User: I'm looking at a nanobody, 115 residues long, set against a DUF3889 domain-containing protein from Bacillaceae. Both chains are numbered sequentially, so the nanobody positions follow no antibody scheme.
Target sequence: MKKWWISLFASLVIIYGWNLEKVSFSSYSAQAAKTPDFTAAAKKEAVKVYPLSQVIMAKQIFEQTKKDQSLKQYHLTLAEGQRTIQVIVVIHYKTGTKKVHSVQVHEMK
Starting nanobody: QVQLQESGGGLVQPGGSLRLSCAASGSISIPDFMGWYRQPPGKQREWVATISSGGSAGYADSVKGRFAISRDNAKNTVYLQMNDLKPEDTAVYYCNAIAGRSLSWGQGTQVTVSS
How does this starting design sit?

Expert: It lies mostly across strands of the target. In CDR1, binder Phe33 rests on the target's Phe62 and Leu71. In CDR2, Thr50, Ser52 and Ser56 all meet Phe62, and Ser52 also hydrogen-bonds to Gln64. In CDR3, Ile98 touches His106, while Leu103 covers Ile88 and His106. The framework joins in: Tyr37 reaches Ile88 and Met108, Gln44 hydrogen-bonds to Thr84 and Gln86, Trp47 meets Ile61, and Arg45 and Trp105 lie against Met108. All of this is computed: a structure prediction model supplies the poses and judges how good each interface looks, and no laboratory measurement stands behind either.

User: Start with CDR2, then. What if Ser52 becomes valine, p.Ser52Val?

Expert: Ser52 touches the target's Phe62 and hydrogen-bonds to Gln64. The variant is expected to be a much weaker binder, so the starting design remains the running best. The model settles on no reliable placement for it, so new contacts can't be read. A likely factor is that valine, being nonpolar, cannot replace the side-chain hydrogen bond to Gln64.

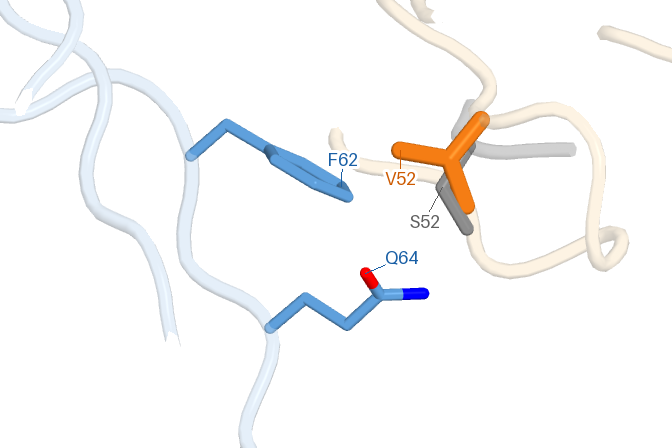
Close-up of p.Ser52Val, with the old side chain in gray, the new one in orange and the target's Phe62 and Gln64 in blue. Throughout, dashed lines are the polar contacts of just the one model drawn; the text goes by what most predictions agree on, which may be fewer bonds.

User: Next, p.Ala57Gly, also in CDR2. Does losing one methyl group matter?

Expert: Ala57 only grazes the target's Phe62. With glycine there, the nanobody is expected to be a weaker binder, and the running best is unchanged. Gly57 grazes Phe62 just as alanine does, so the contacts don't explain the drop. Glycine's extra backbone flexibility may contribute.

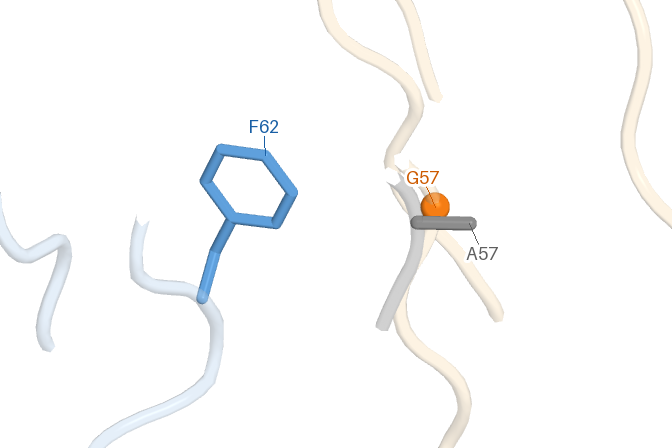
Close-up of p.Ala57Gly beside the target's Phe62.

User: Moving to CDR3, how about a large aromatic in place of a glycine, p.Gly100Trp?

Expert: Gly100 sits at the edge of the contact, lightly meeting the target's Gln104 and His106. The prediction is a loss: this variant is expected to be a weaker binder and is not carried forward. Its pose is too uncertain to show what Trp100 touches. Tryptophan's bulk may simply be hard to fit where glycine had no side chain at all.

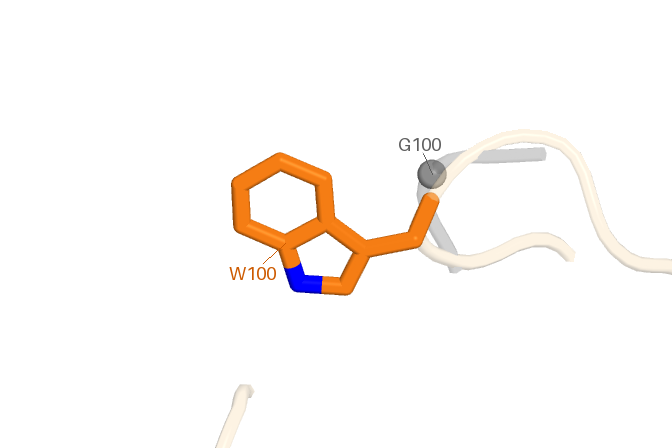
Close-up of p.Gly100Trp, laid onto the earlier design's pose, with no target residue close enough to be drawn.

User: And something smaller and polar at the same place, p.Gly100Thr?

Expert: The starting point is the same glycine, with its light contact to Gln104 and His106. Threonine too is expected to be a weaker binder, so the starting design still leads. Thr100 does no more than glycine against those two residues, although binder Ile98 now also reaches the target's Ile88. The side chain adds size without adding a firm contact of its own, which may be part of the cost.

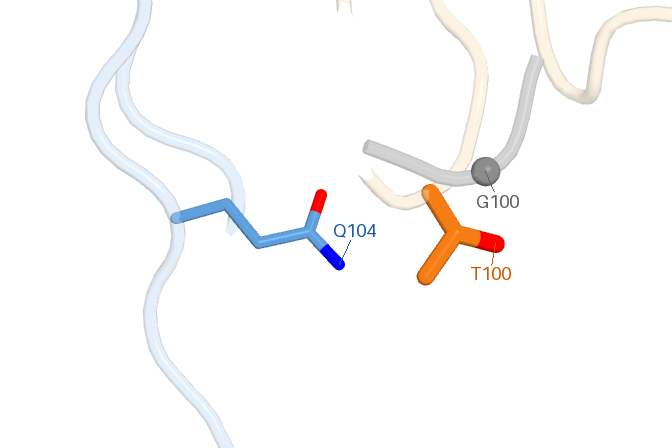
Close-up of p.Gly100Thr beside the target's Gln104.

User: Back in CDR2, what does p.Gly54Phe do?

Expert: Gly54 has no steady contact with the target. Putting phenylalanine there gives what is expected to be a weaker binder, and the running best stands. The model is unsure of the pose, so no new contact can be claimed. One plausible reason is that a big, greasy ring finds no settled partner here.

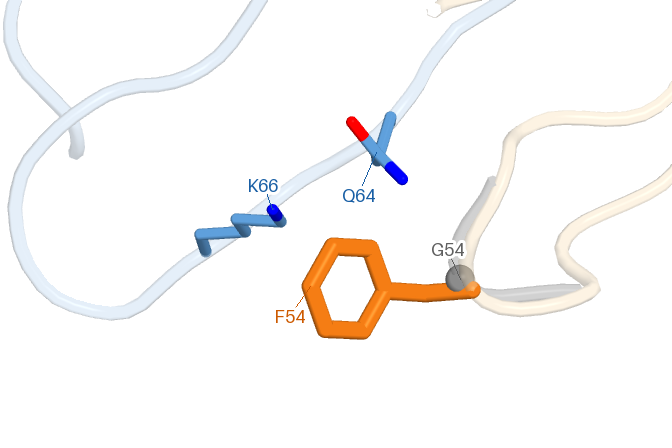
Close-up of p.Gly54Phe, laid onto the earlier design's pose, with the target's Gln64 and Lys66.

User: What about a swap that keeps the positive charge, p.Arg101Lys in CDR3?

Expert: Arg101 just brushes the target's Gln104 and His106. The variant is expected to be about as strong a binder as the running best, which therefore stays in place. Position 101 now makes a hydrogen bond to His106, but through its backbone, not the lysine side chain. With the charge retained and little side-chain contact to lose, a small effect seems reasonable.

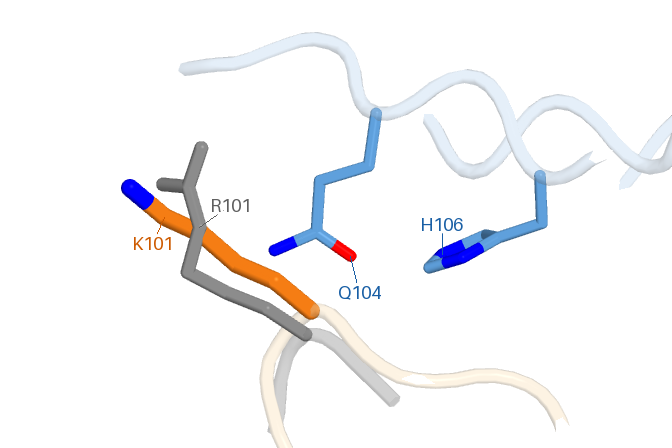
Close-up of p.Arg101Lys beside the target's Gln104 and His106.

User: Leu103 seems more involved. What follows from p.Leu103Glu?

Expert: Leu103 lies against the target's Ile88 and His106. Replacing it with glutamate is expected to make a much weaker binder, and the mutation is dropped. No dependable pose emerges. A negative charge is probably unwelcome next to greasy Ile88, with the acidic Glu107 also nearby.

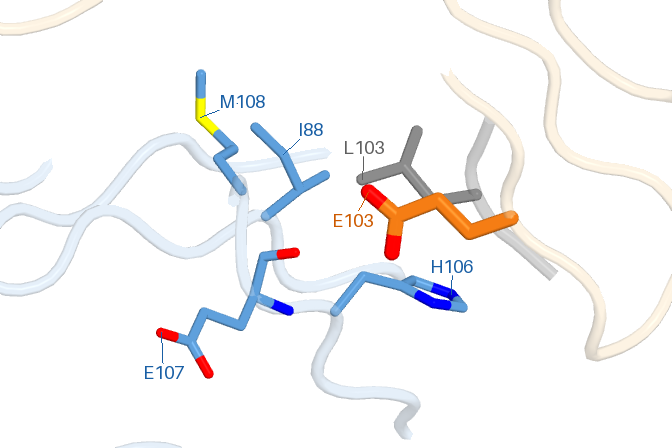
Close-up of p.Leu103Glu with the target's Ile88, His106, Glu107 and Met108.

User: Would an uncharged aromatic fare differently there, as in p.Leu103Tyr?

Expert: The same leucine contacts, to Ile88 and His106, are at stake. This variant is also expected to be a weaker binder, though the fall is less severe than with glutamate. The starting design keeps its place. The pose is again unreliable, and tyrosine's larger size may be the difficulty.

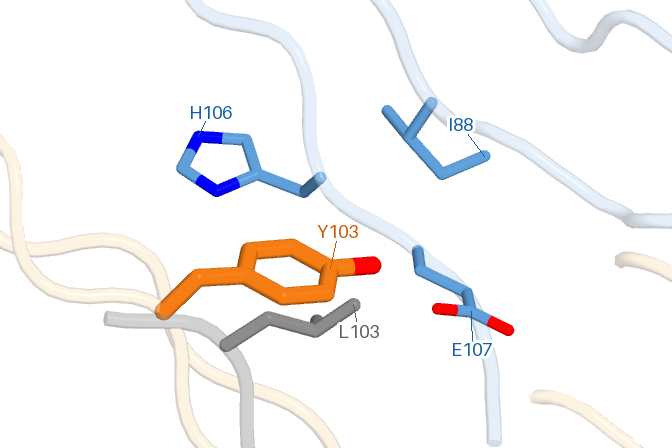
Close-up of p.Leu103Tyr with the target's Ile88, His106 and Glu107.

User: Consider p.Ser56His in CDR2. What does Ser56 do, and what does histidine do?

Expert: Ser56 makes one contact, with the target's Phe62. With histidine the nanobody is expected to be a much stronger binder, so p.Ser56His becomes the running best. His56 covers both Phe62 and Gln64, and its side chain hydrogen-bonds to the backbone of Glu63. Nearby, binder Trp47 now meets Phe62, and Gln44 rests on Gln86 and hydrogen-bonds to Thr77. Histidine is larger than serine yet still polar, which probably lets it combine packing with a hydrogen bond.

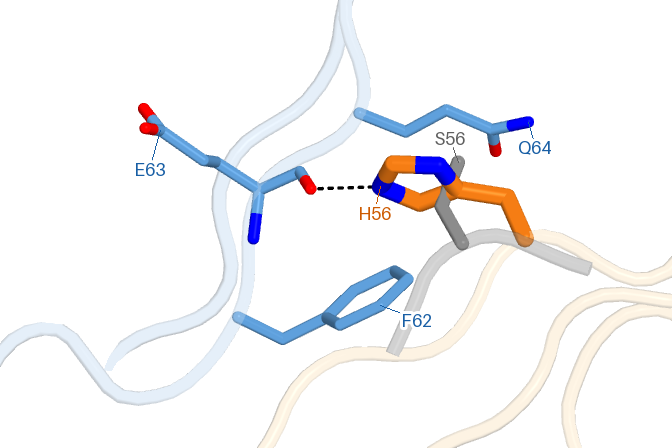
Close-up of p.Ser56His with the target's Phe62, Glu63 and Gln64.

User: With His56 in place, try position 52 again: p.Ser52Leu?

Expert: In this running best, Ser52 barely meets the target's Gln64. The leucine variant is expected to be a weaker binder, so serine stays. Yet Leu52 packs against Phe62 and Gln64, while Phe33 gains Val90 and Ile98 touches His106. The contacts look richer, not poorer, and so don't account for the result.

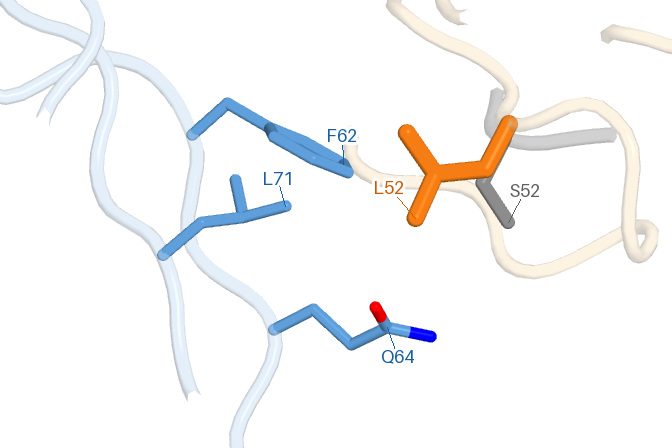
Close-up of p.Ser52Leu with the target's Phe62, Gln64 and Leu71.

User: And an unbranched greasy side chain, p.Ser52Met?

Expert: It replaces the same serine, with its faint touch on Gln64. Here the variant is expected to be a stronger binder, and p.Ser52Met joins p.Ser56His in the running best. Met52 spans Phe62, Gln64 and Leu71, and Ile98 also touches His106. Methionine's long, flexible side chain may suit this stretch better than leucine's branched one.

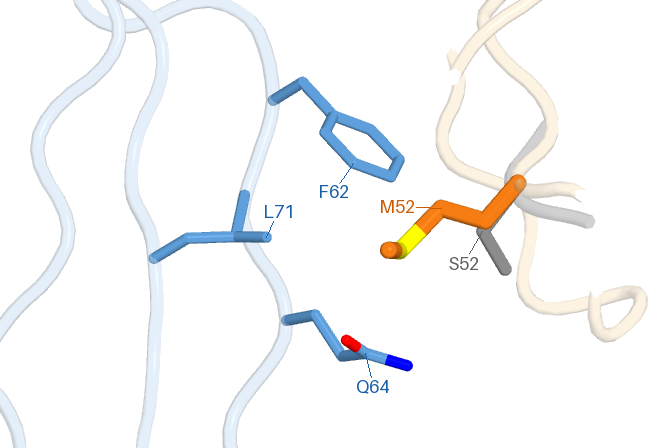
Close-up of p.Ser52Met with the target's Phe62, Gln64 and Leu71.

User: Is histidine itself needed at 56? Take p.His56Thr.

Expert: His56 covers Phe62 and Gln64 and hydrogen-bonds to the backbone of Glu63. Threonine is expected to leave a much weaker binder, so histidine is kept. Thr56 holds only Phe62, and Trp47 lets go of that same residue. Arg45 does gain a hydrogen bond to the backbone of Lys109. Threonine is probably too short to replace what histidine does.

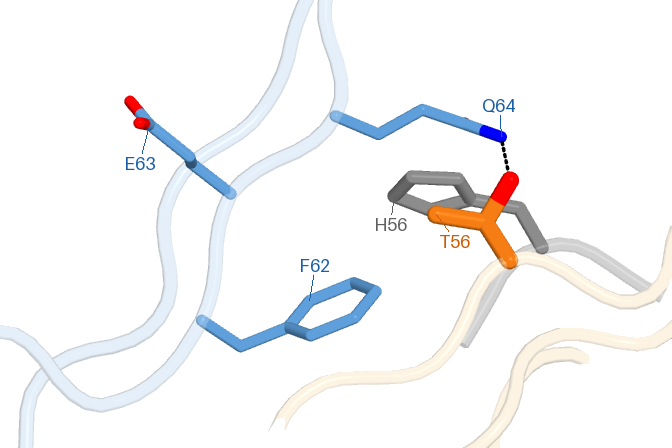
Close-up of p.His56Thr with the target's Phe62, Glu63 and Gln64.

User: In CDR1, can a smaller greasy residue stand in for the aromatic one, p.Phe33Leu?

Expert: Phe33 now packs against the target's Phe62, Leu71 and Gln73. The leucine variant is expected to be a much weaker binder, and the running best is untouched. Leu33 still meets Phe62 and Leu71, trading Gln73 for Val90, while Thr50 gains a hydrogen bond to Gln73. So large a fall isn't obvious from the contacts; the loss of the aromatic ring beside Phe62 is one possible cause.

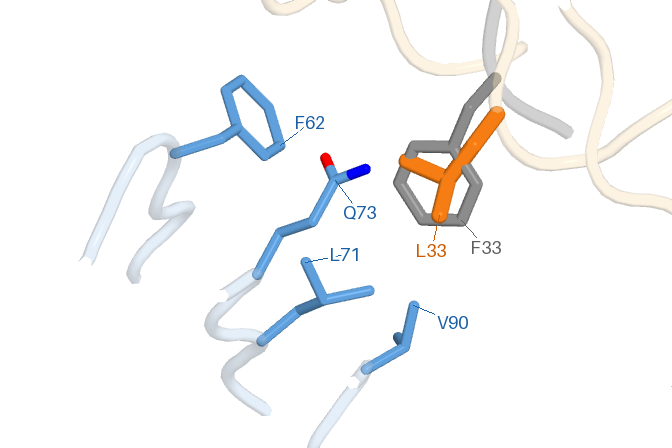
Close-up of p.Phe33Leu with the target's Phe62, Leu71, Gln73 and Val90.

User: Returning to 56, what about a greasy side chain, p.His56Ile?

Expert: At stake again are histidine's contacts with Phe62 and Gln64 and its bond to the Glu63 backbone. Isoleucine, too, is expected to give a much weaker binder, so His56 remains. The model offers no trustworthy pose. Isoleucine's side chain cannot hydrogen-bond, which probably matters here.

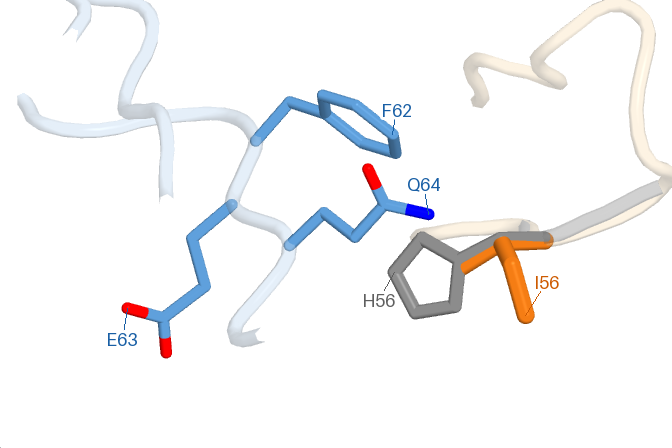
Close-up of p.His56Ile, laid onto the earlier design's pose, with the target's Phe62, Glu63 and Gln64.

User: Ile98 in CDR3 is next. What does p.Ile98Tyr change?

Expert: Ile98 rests on the target's His106. The tyrosine variant is expected to be a weaker binder and is set aside. Tyr98 keeps His106 and adds a hydrogen bond to Gln104, Gln44 bonds to Gln86, and Trp105 reaches Ile88. Against that, Phe33 loses Phe62 and Met52 loses Leu71. The bulkier ring may unsettle those neighbours.

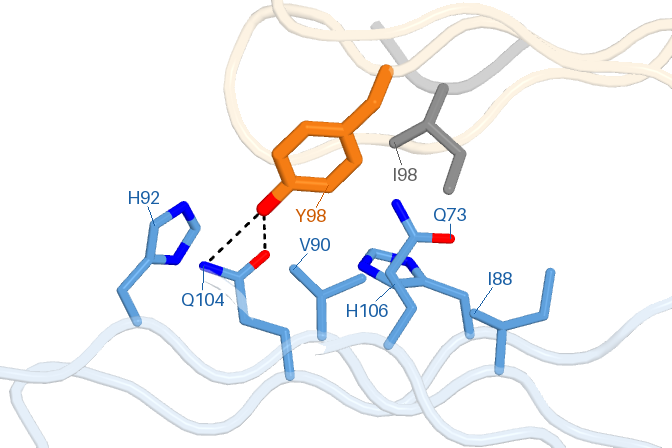
Close-up of p.Ile98Tyr with the target's Gln73, Ile88, Val90, His92, Gln104 and His106.

User: Could an acidic residue use Gln64 instead, with p.Met52Asp?

Expert: Met52 packs on Phe62, Gln64 and Leu71. Aspartate is expected to make a much weaker binder, so methionine stays. Asp52 does hydrogen-bond to Gln64, and Arg45 bonds to the Lys109 backbone, but the packing on Phe62 and Leu71 is gone, as is Ile98's contact with His106. A short, charged side chain is probably a poor match for those greasy residues.

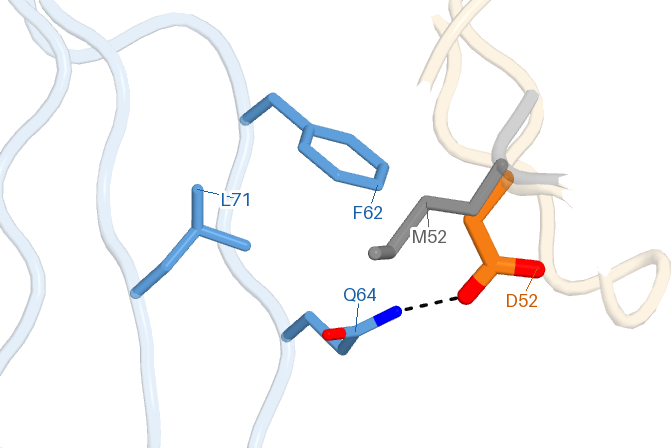
Close-up of p.Met52Asp with the target's Phe62, Gln64 and Leu71.

User: And position 103 once more, now with a small polar residue, p.Leu103Ser?

Expert: In the running best, Leu103 packs on Ile88, His106 and Met108. The serine variant is expected to be a stronger binder, so p.Leu103Ser is carried forward. Ser103 touches only His106, but hydrogen-bonds to it. Around it, Trp105 meets Ile88, Tyr37 reaches Ile61, and Arg45 bonds to the Lys109 backbone. Serine's small size may leave room for these neighbours.

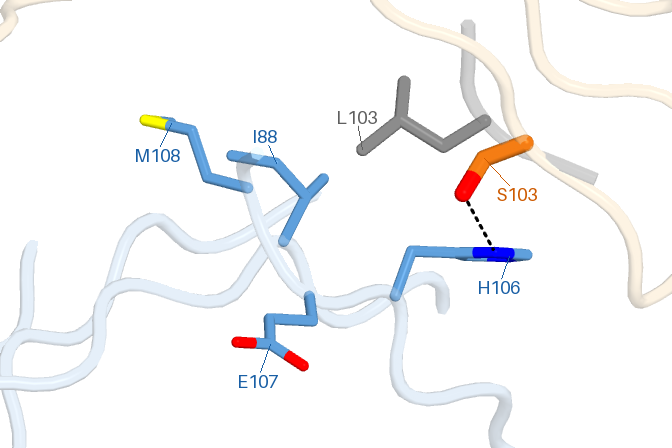
Close-up of p.Leu103Ser with the target's Ile88, His106, Glu107 and Met108.

User: Which design comes out on top overall, and what does it teach about this target?

Expert: The best is the starting nanobody with p.Ser56His, p.Ser52Met and p.Leu103Ser together. It is expected to be a much stronger binder than the start, and the model is confident of its interface.
Final design: QVQLQESGGGLVQPGGSLRLSCAASGSISIPDFMGWYRQPPGKQREWVATIMSGGHAGYADSVKGRFAISRDNAKNTVYLQMNDLKPEDTAVYYCNAIAGRSSSWGQGTQVTVSS

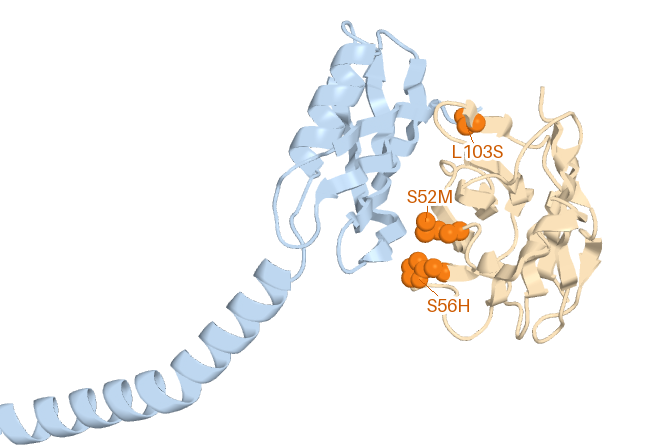
The whole final complex, with the target in pale blue, the binder in pale orange and the side chains that differ from the start as orange spheres.

The predictions favor a binder that grips the target's Phe62 and its neighbours. Position 56 matters most clearly: histidine, both sizeable and polar, is favored over serine, threonine and isoleucine. Position 52 favors a long, flexible, greasy side chain once His56 is present. Methionine does better than serine, leucine or aspartate there; valine was only tried without His56. Position 33 favors an aromatic ring over leucine.

On the side facing His106, isoleucine is favored over tyrosine at 98. At 103, small, polar serine improves on leucine, whereas glutamate and tyrosine fall short; those two were judged before the CDR2 changes, so the comparison is indirect. Around them, framework residues Tyr37, Arg45, Trp47 and Trp105 supply much of the remaining contact and, never having been varied, are sensibly kept.

What to avoid, on these predictions, is an acidic residue at 52 or 103, and added side chains at Gly54 or Gly100. Ala57 is better left alone, while Arg101 tolerates lysine. Extra contacts alone are no guarantee: Leu52 and Tyr98 both gain some and are still expected to bind less well.